How does a small protein grip a helical surface that is rich in carboxylates and amides, with a few greasy side chains among them? Polar groups must give up water to meet a partner, while nonpolar ones need a close fit. Our target, an AcrR family transcriptional regulator from Halanaerobacter jeridensis, posed that problem. Every structure and outcome here was computed, and none was measured.

The target sequence was: MYLAVIIRAFEQFIKLIEQNLEAMSEQNGWVKIETIGRSFLELYQEYPDYFKAIANYETQKEDFSSDDQLMQEYYQKGEQAFEFLTTAVKEGIADGSIREDIDVTDTALILWANIMGVNSLVAKKKAYLEGYHQREVEEIITAMFDFAKRSIRK

The starting binder, a 93-residue minibinder, was: HHHLDDEEQKKLKKKLLKIAKKFVDKYQKLIKEYGLTSPLYKALKAAYKLYQRVESAPYIDEEIIEEAKELIKDAKKVVKKAKKAAKKKKKKQ

Folding the sequences together gives this model.
């Protein structure tokens, strides 16, 4: 039951990514990375239960050798979503928006972690960020992308 | 606009497609120039959504026309916000 909800959450997230990347089809790989990251925040805004399902379940111990069909589908949907990031990184290297001297998989994994963590922070801790640190949600999202861009831009 | 005949609907559809495409192209150029910002992200998605709705609609209704009016109304504000955001980003760098 809980795993089936996570699979549907990934399906909806993939749908958002596909729709948004279609609109951004003429943009470089870096802009597509930003688009994927903003799609995760959009998932929170439109489907908060799906956002929570993905954000909370990513820490569970996984068994890649499982014969369970739901577990296999979970891995497949998760990898499908992740592949948008690796594809965008490869596109950025090809179009010059991202430097060539990086590991595609490591970079995509770090970007995935940043997107998940920062979006979860701004979604769950808005009052803390605004009240204690005087930061608006959009400022933190922008800062995340600026930080990542400085580390991987050409 | 159930009152428009088939030729008037066809002309309206063509006009709305041209408007939506113009804004899609405009916002894609602005993203290339200033980078992706929240206003440009939302603006390009809205323009692209309008394009798809008009393209797929059998008839142009008032809901589609209102969506187009909102796109036109917001255009100057979107450009101003994008330039401001780009200037602020350069200052931090």
């Amino acid at each position: 039951m809980y795993l089936a909800v996570i699979i549907r959450a990934f399906e909806q997230f993939i749908k958002l990514i596909e729709q948004n990347l279609e609109a951004m089809s003429e943009q470089n790989g870096w802009v597509k990375i930003e688009t994927i990251g903003r799609s995760f925040l959009e998932l929170y805004q439109e489907y908060p239960d799906y956002f929570k399902a993905i954000a909370n379940y990513e820490t569970q111990k996984e068994d890649f050798s499982s014969d369970d069909q739901l577990m296999q589908e979970y891995y497949q949907k998760g990898e499908q979503a992740f592949e948008f990031l690796t594809t965008a990184v490869k596109e950025g290297i090809a179009d010059g928006s991202i430097r060539e001297d990086i590991d595609v998989t490591d970079t995509a994994l770090i970007l995935w972690a940043n997107i998940m963590g920062v979006n979860s922070l701004v979604a769950k801790k808005k009052a803390y960020l605004e009240g204690y640190h005087q930061r608006e949600v959009e400022e933190i999202i922008t800062a995340m992308f600026d930080f990542a861009k400085r580390s991987i831009r050409k | 606009h159930h009152h428009l005949d088939d030729e008037e609907q066809k002309k309206l559809k063509k006009k709305l497609l041209k408007i939506a495409k113009k804004f899609v192209d405009k916002y894609q150029k602005l993203i290339k120039e200033y980078g992706l910002t929240s206003p440009l992200y939302k603006a390009l998605k809205a323009a692209y959504k309008l394009y798809q709705r008009v393209e797929s609609a059998p008839y142009i209704d008032e809901e589609i026309i209102e969506e187009a009016k909102e796109l036109i109304k917001d255009a100057k504000k979107v450009v101003k916000k994008a330039k401001k955001a780009a200037k602020k980003k350069k200052k931090k760098q």

Each trial altered the incumbent, the best design so far, and was judged against it.

Trial 1 changed S to E at position 38 and Y to G at position 48, a pair predicted to be very harmful. Both sat in the binder's second helix, where S38 had touched target E138, and Y48 had hydrogen-bonded to target E22 while resting against E22 and A23. No reliable pose remained. Charge repulsion, the missing ring or glycine's flexibility could each have contributed.

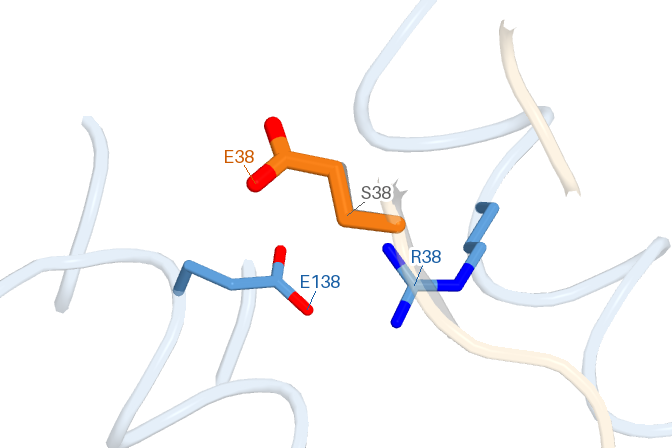
S to E at position 38 near target R38 and E138, with the old side chain gray, the new one orange and target residues blue. Throughout, dashed lines are the polar contacts of just the one model drawn; only those that persist from model to model count as bonds in the text.

Trial 2, Q to M at position 93, was predicted to be harmless. The binder's terminal glutamine had only grazed target R153, and methionine found no lasting contact, so little seemed at stake. The incumbent stayed.

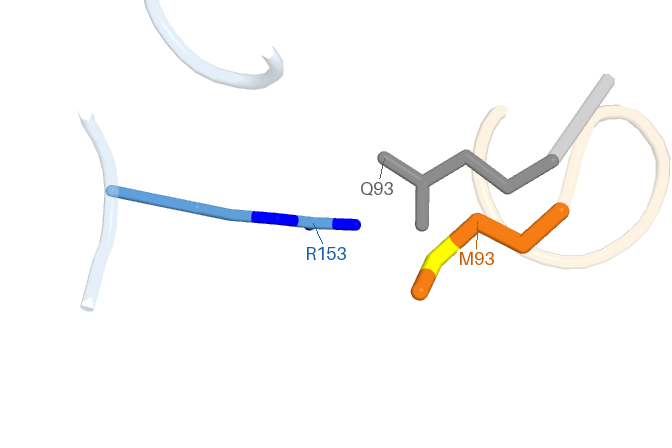
Q to M at position 93, with target R153.

In trial 3, Y to W at position 48 also came out as harmless in the prediction and was not kept. Tryptophan gave up the hydrogen bond to target E22 but still lay against E22 and A23, suggesting that the ring mattered more than the hydroxyl.

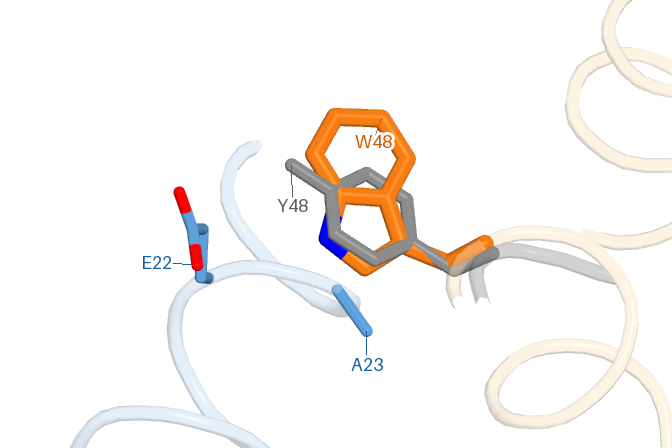
Y to W at position 48, with target E22 and A23.

Trial 4 combined Q to Y at position 28 with T to I at position 37, and was predicted to be harmful. From the binder's first helix, Q28 had hydrogen-bonded to target Q27 and the backbone of A23, and leaned on E26. Tyrosine kept the A23 bond and the packing but lost the bonding to Q27. In the binder's loop, I37 brushed target R38 and E138, where threonine had made no steady contact. The lost bonding was a plausible cause, though neither mutation was tested alone.

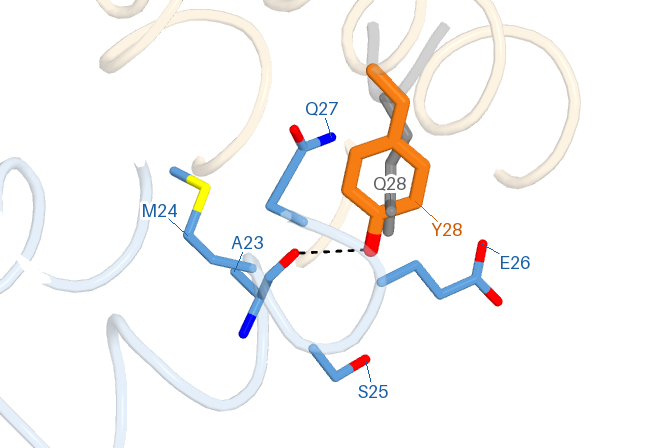
Q to Y at position 28, with target A23, E26 and Q27.

For trial 5, K to R at position 32 and Y to A at position 41 were predicted to do great harm. K32, in the first helix, had lain against target E26 and Q27, whereas arginine scarcely reached Q27. Y41, in the second helix, had hydrogen-bonded to target N20 and covered M24, T35 and R38, whereas alanine merely grazed M24. The pose shifted, and binder Y48 lost its bond to E22. Removing the ring probably left a hollow.

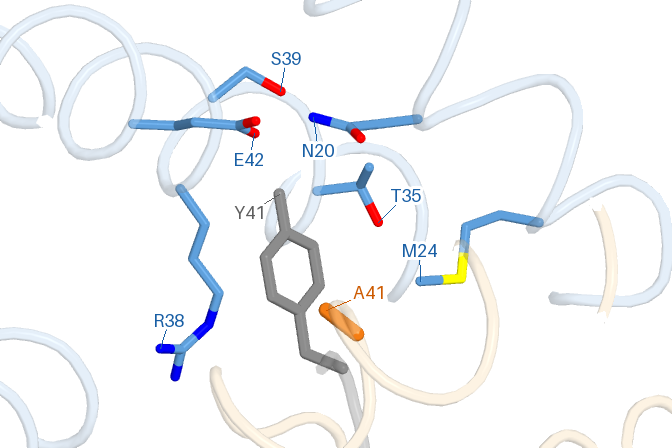
Y to A at position 41, with target N20, M24, T35 and R38.

Trial 6 paired Q to E at position 28 with Y to N at position 41, and the predicted effect was severely harmful. The model could no longer place the binder with confidence. Glutamate lacks the amide's hydrogen-bond donor and would bring negative charge near target E26, while asparagine could hardly cover what tyrosine had.

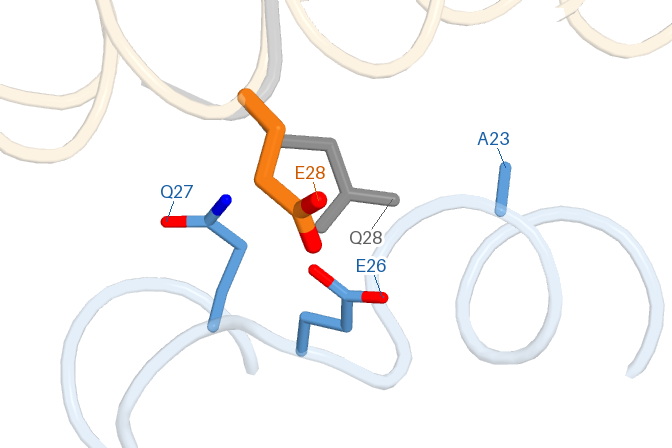
Q to E at position 28, overlaid on the earlier pose, with target A23, E26 and Q27.

L to D at position 36 and L to E at position 44, in trial 7, were predicted to be very harmful, leaving no dependable pose. The loop's L36 had nestled against target M24, V31 and E34, and the second helix's L44 against M24. Carboxylates are costly to strip of water, and this largely nonpolar patch presumably offered little in return.

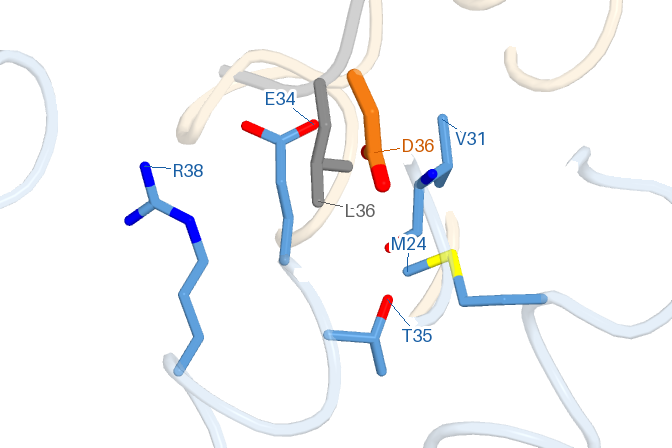
L to D at position 36, overlaid on the earlier pose, with target M24, V31 and E34.

Trial 8 brought Q to H at position 28 and Y to D at position 41, with a strongly harmful prediction. Again no pose was convincing. Histidine may have fitted the glutamine's partners poorly, and aspartate would have put a small charged group where a ring had covered target M24.

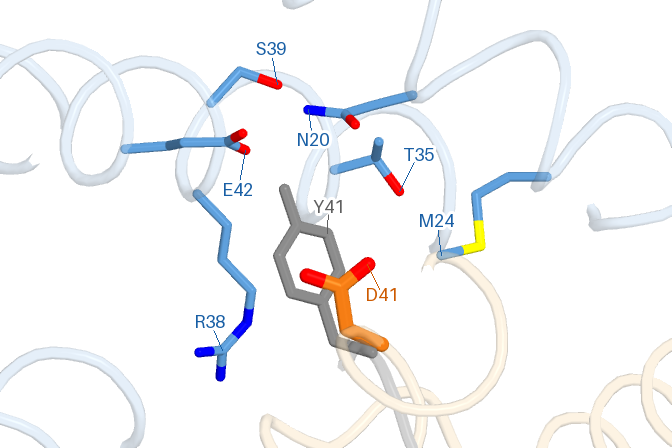
Y to D at position 41, overlaid on the earlier pose, with target N20, M24, T35 and R38.

In trial 9, Q to M at position 28 with Q to L at position 52 was predicted to be highly harmful. Methionine retained only the packing on target E26, and leucine, in the second helix, lost glutamine's hydrogen bond to target E22. Nonpolar side chains apparently could not replace these amides, although the blame could not be divided.

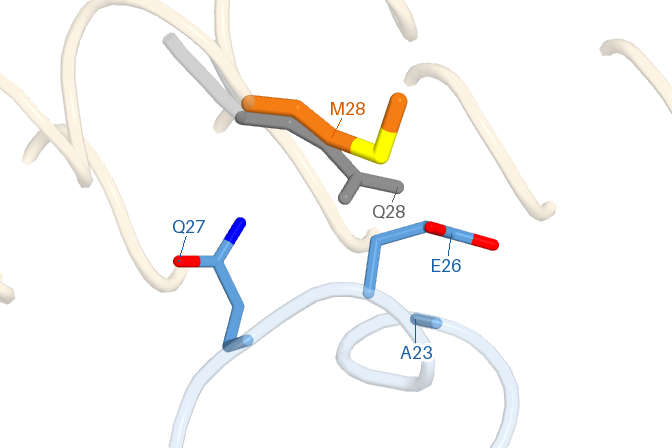
Q to M at position 28, with target A23, E26 and Q27.

Trial 10 made S to E at position 38 and K to D at position 89, a combination predicted to be harmless. E38 still touched target E138 despite their like charges, and in the third helix, D89 replaced a salt bridge to target D146 with another like-charge pairing. The contacts did not explain this tolerance, but it pointed toward the glycine as the trouble in trial 1. The starting design remained the incumbent.

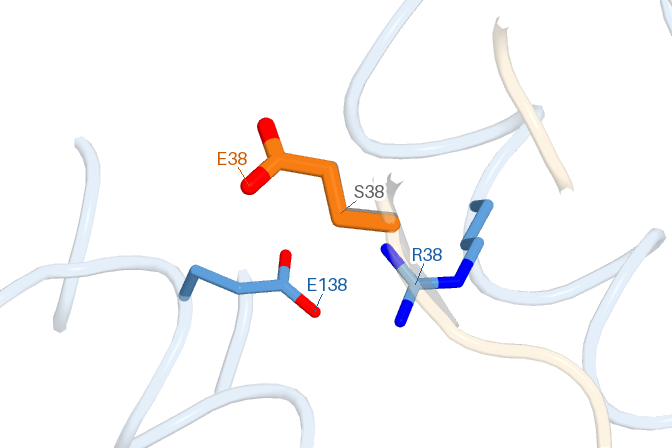
S to E at position 38, with target R38 and E138.

Trial 11, Q to N at position 28, was predicted to be helpful and became the incumbent. Asparagine, one carbon shorter, preserved the contacts with target A23, E26 and Q27. Nearby, binder L36 traded target V31 for T35, while binder Y41 left M24 and T35, settled against N20 and hydrogen-bonded to E42. Perhaps the shorter amide made the same bonds with less flexibility to surrender.

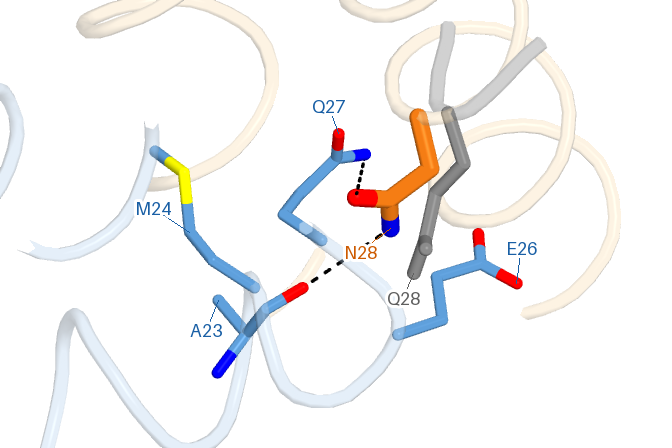
Q to N at position 28, with target A23, E26 and Q27.

With trial 12, Y to R at position 41, the prediction was very harmful. Tyrosine had hydrogen-bonded to target N20, E42 and the backbone of R38, and packed against N20 and R38; arginine yielded no trustworthy pose. A flexible cation beside the target's own arginine was probably a poor substitute for a flat ring.

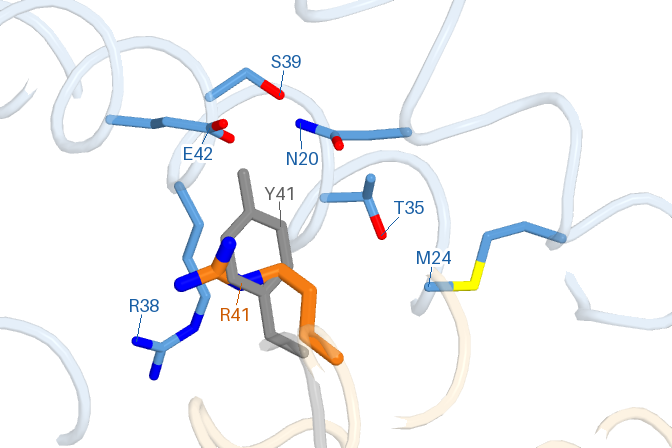
Y to R at position 41, with target N20, R38 and E42.

Trial 13 joined L to H at position 36 with Y to N at position 41, and was predicted to be deeply harmful. The leucine had been touching target M24, E34, T35 and R38. With both it and the tyrosine exchanged for more polar residues, no firm pose emerged, plausibly because too much nonpolar packing was lost.

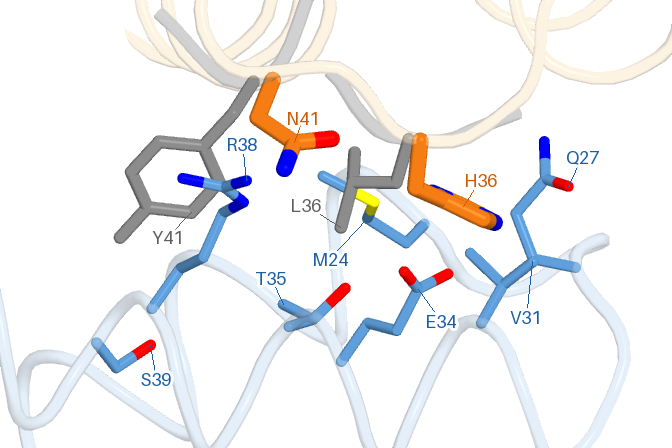
Y to N at position 41 and L to H at position 36, overlaid on the earlier pose, with target M24, E34, T35 and R38.

In trial 14, N to F at position 28 was predicted to be very harmful by itself. The binder could not be placed reliably. Phenylalanine is bulky and its ring cannot reproduce the amide's hydrogen bonds to target A23 and Q27, which strengthened the case for a compact amide here.

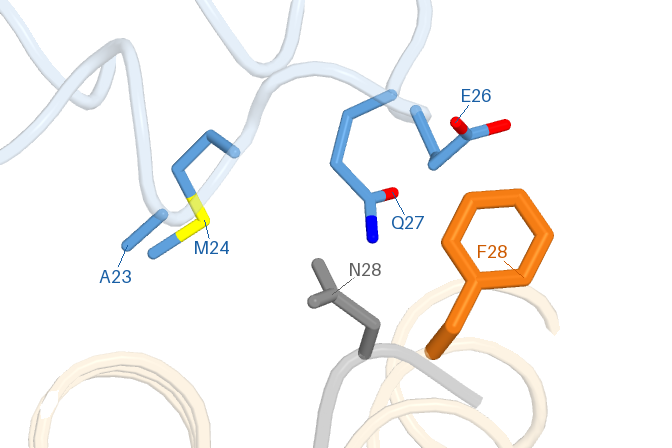
N to F at position 28, with target A23, E26 and Q27.

Trial 15 made V to K at position 24 and Y to F at position 41; the pair was predicted to be helpful, and both were carried forward. In the first helix, valine had skimmed target A23, and lysine made no steady contact. Phenylalanine shed tyrosine's hydrogen bonds but spread across target N20, M24, T35 and R38. Binder N28 exchanged its bond to A23 for one to E26, and the backbone of binder S38 bonded to target E138. The hydroxyl thus looked dispensable, though the gain could not be assigned to either mutation.

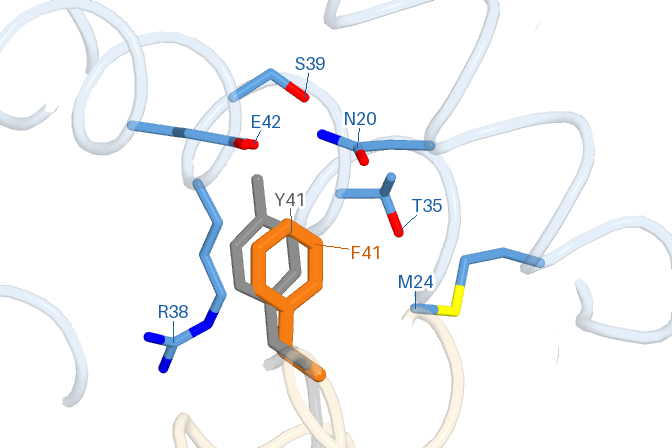
Y to F at position 41, with target N20, M24, T35 and R38.

T to S at position 37 and K to R at position 89, in trial 16, were predicted to be helpful and entered the incumbent. Serine, like threonine, only brushed target R38 and E138. Arginine kept lysine's salt bridge to target D146 and its packing against T142. Its broader charged group may have suited the carboxylate, but such similar contacts left the gain unexplained.

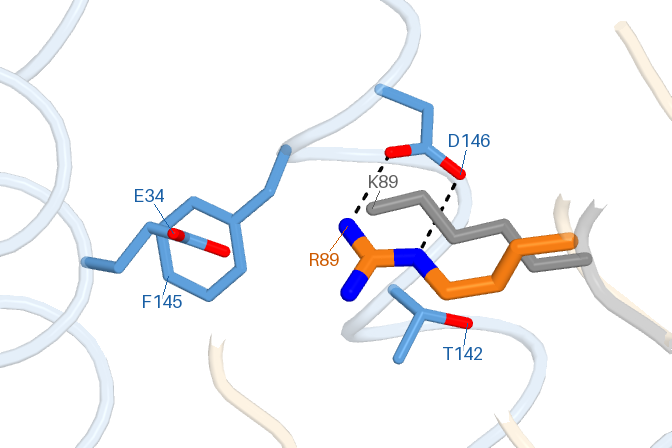
K to R at position 89, with target T142 and D146.

That design was the best overall, predicted to be far better than the start, with a confidently modelled interface. It carried K24, N28, S37, F41 and R89.

Its sequence was: HHHLDDEEQKKLKKKLLKIAKKFKDKYNKLIKEYGLSSPLFKALKAAYKLYQRVESAPYIDEEIIEEAKELIKDAKKVVKKAKKAAKKRKKKQ

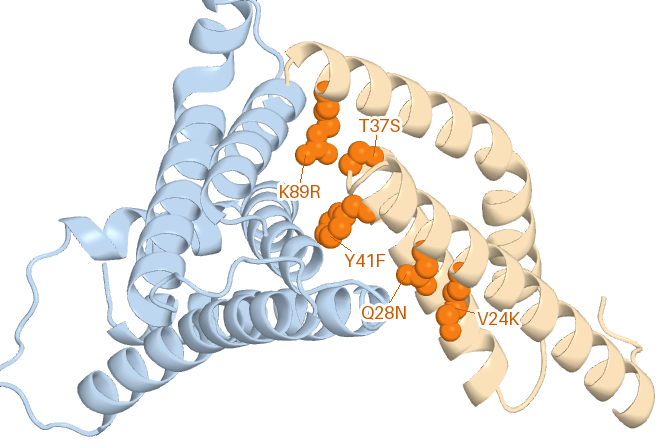
The final complex, with the target pale blue, the binder pale orange and side chains differing from the start as orange spheres.

So what did this target want? The predictions favored an uncharged aromatic ring at binder position 41, over target N20, M24, T35 and R38, with leucines at 36 and 44 completing the cover around M24 and V31. They favored an amide at 28, preferably asparagine, beside target E26 and Q27, and an aromatic ring at 48 against E22 and A23. Binder K45, K88 and R89 paired with target E42, E139 and D146, although the first two were never varied and the charge at 89 appeared dispensable in one trial. The things to avoid, judging partly from paired mutations, were small or charged residues at 41, polar replacements for the leucines, bulky or nonpolar side chains at 28, and glycine at 48.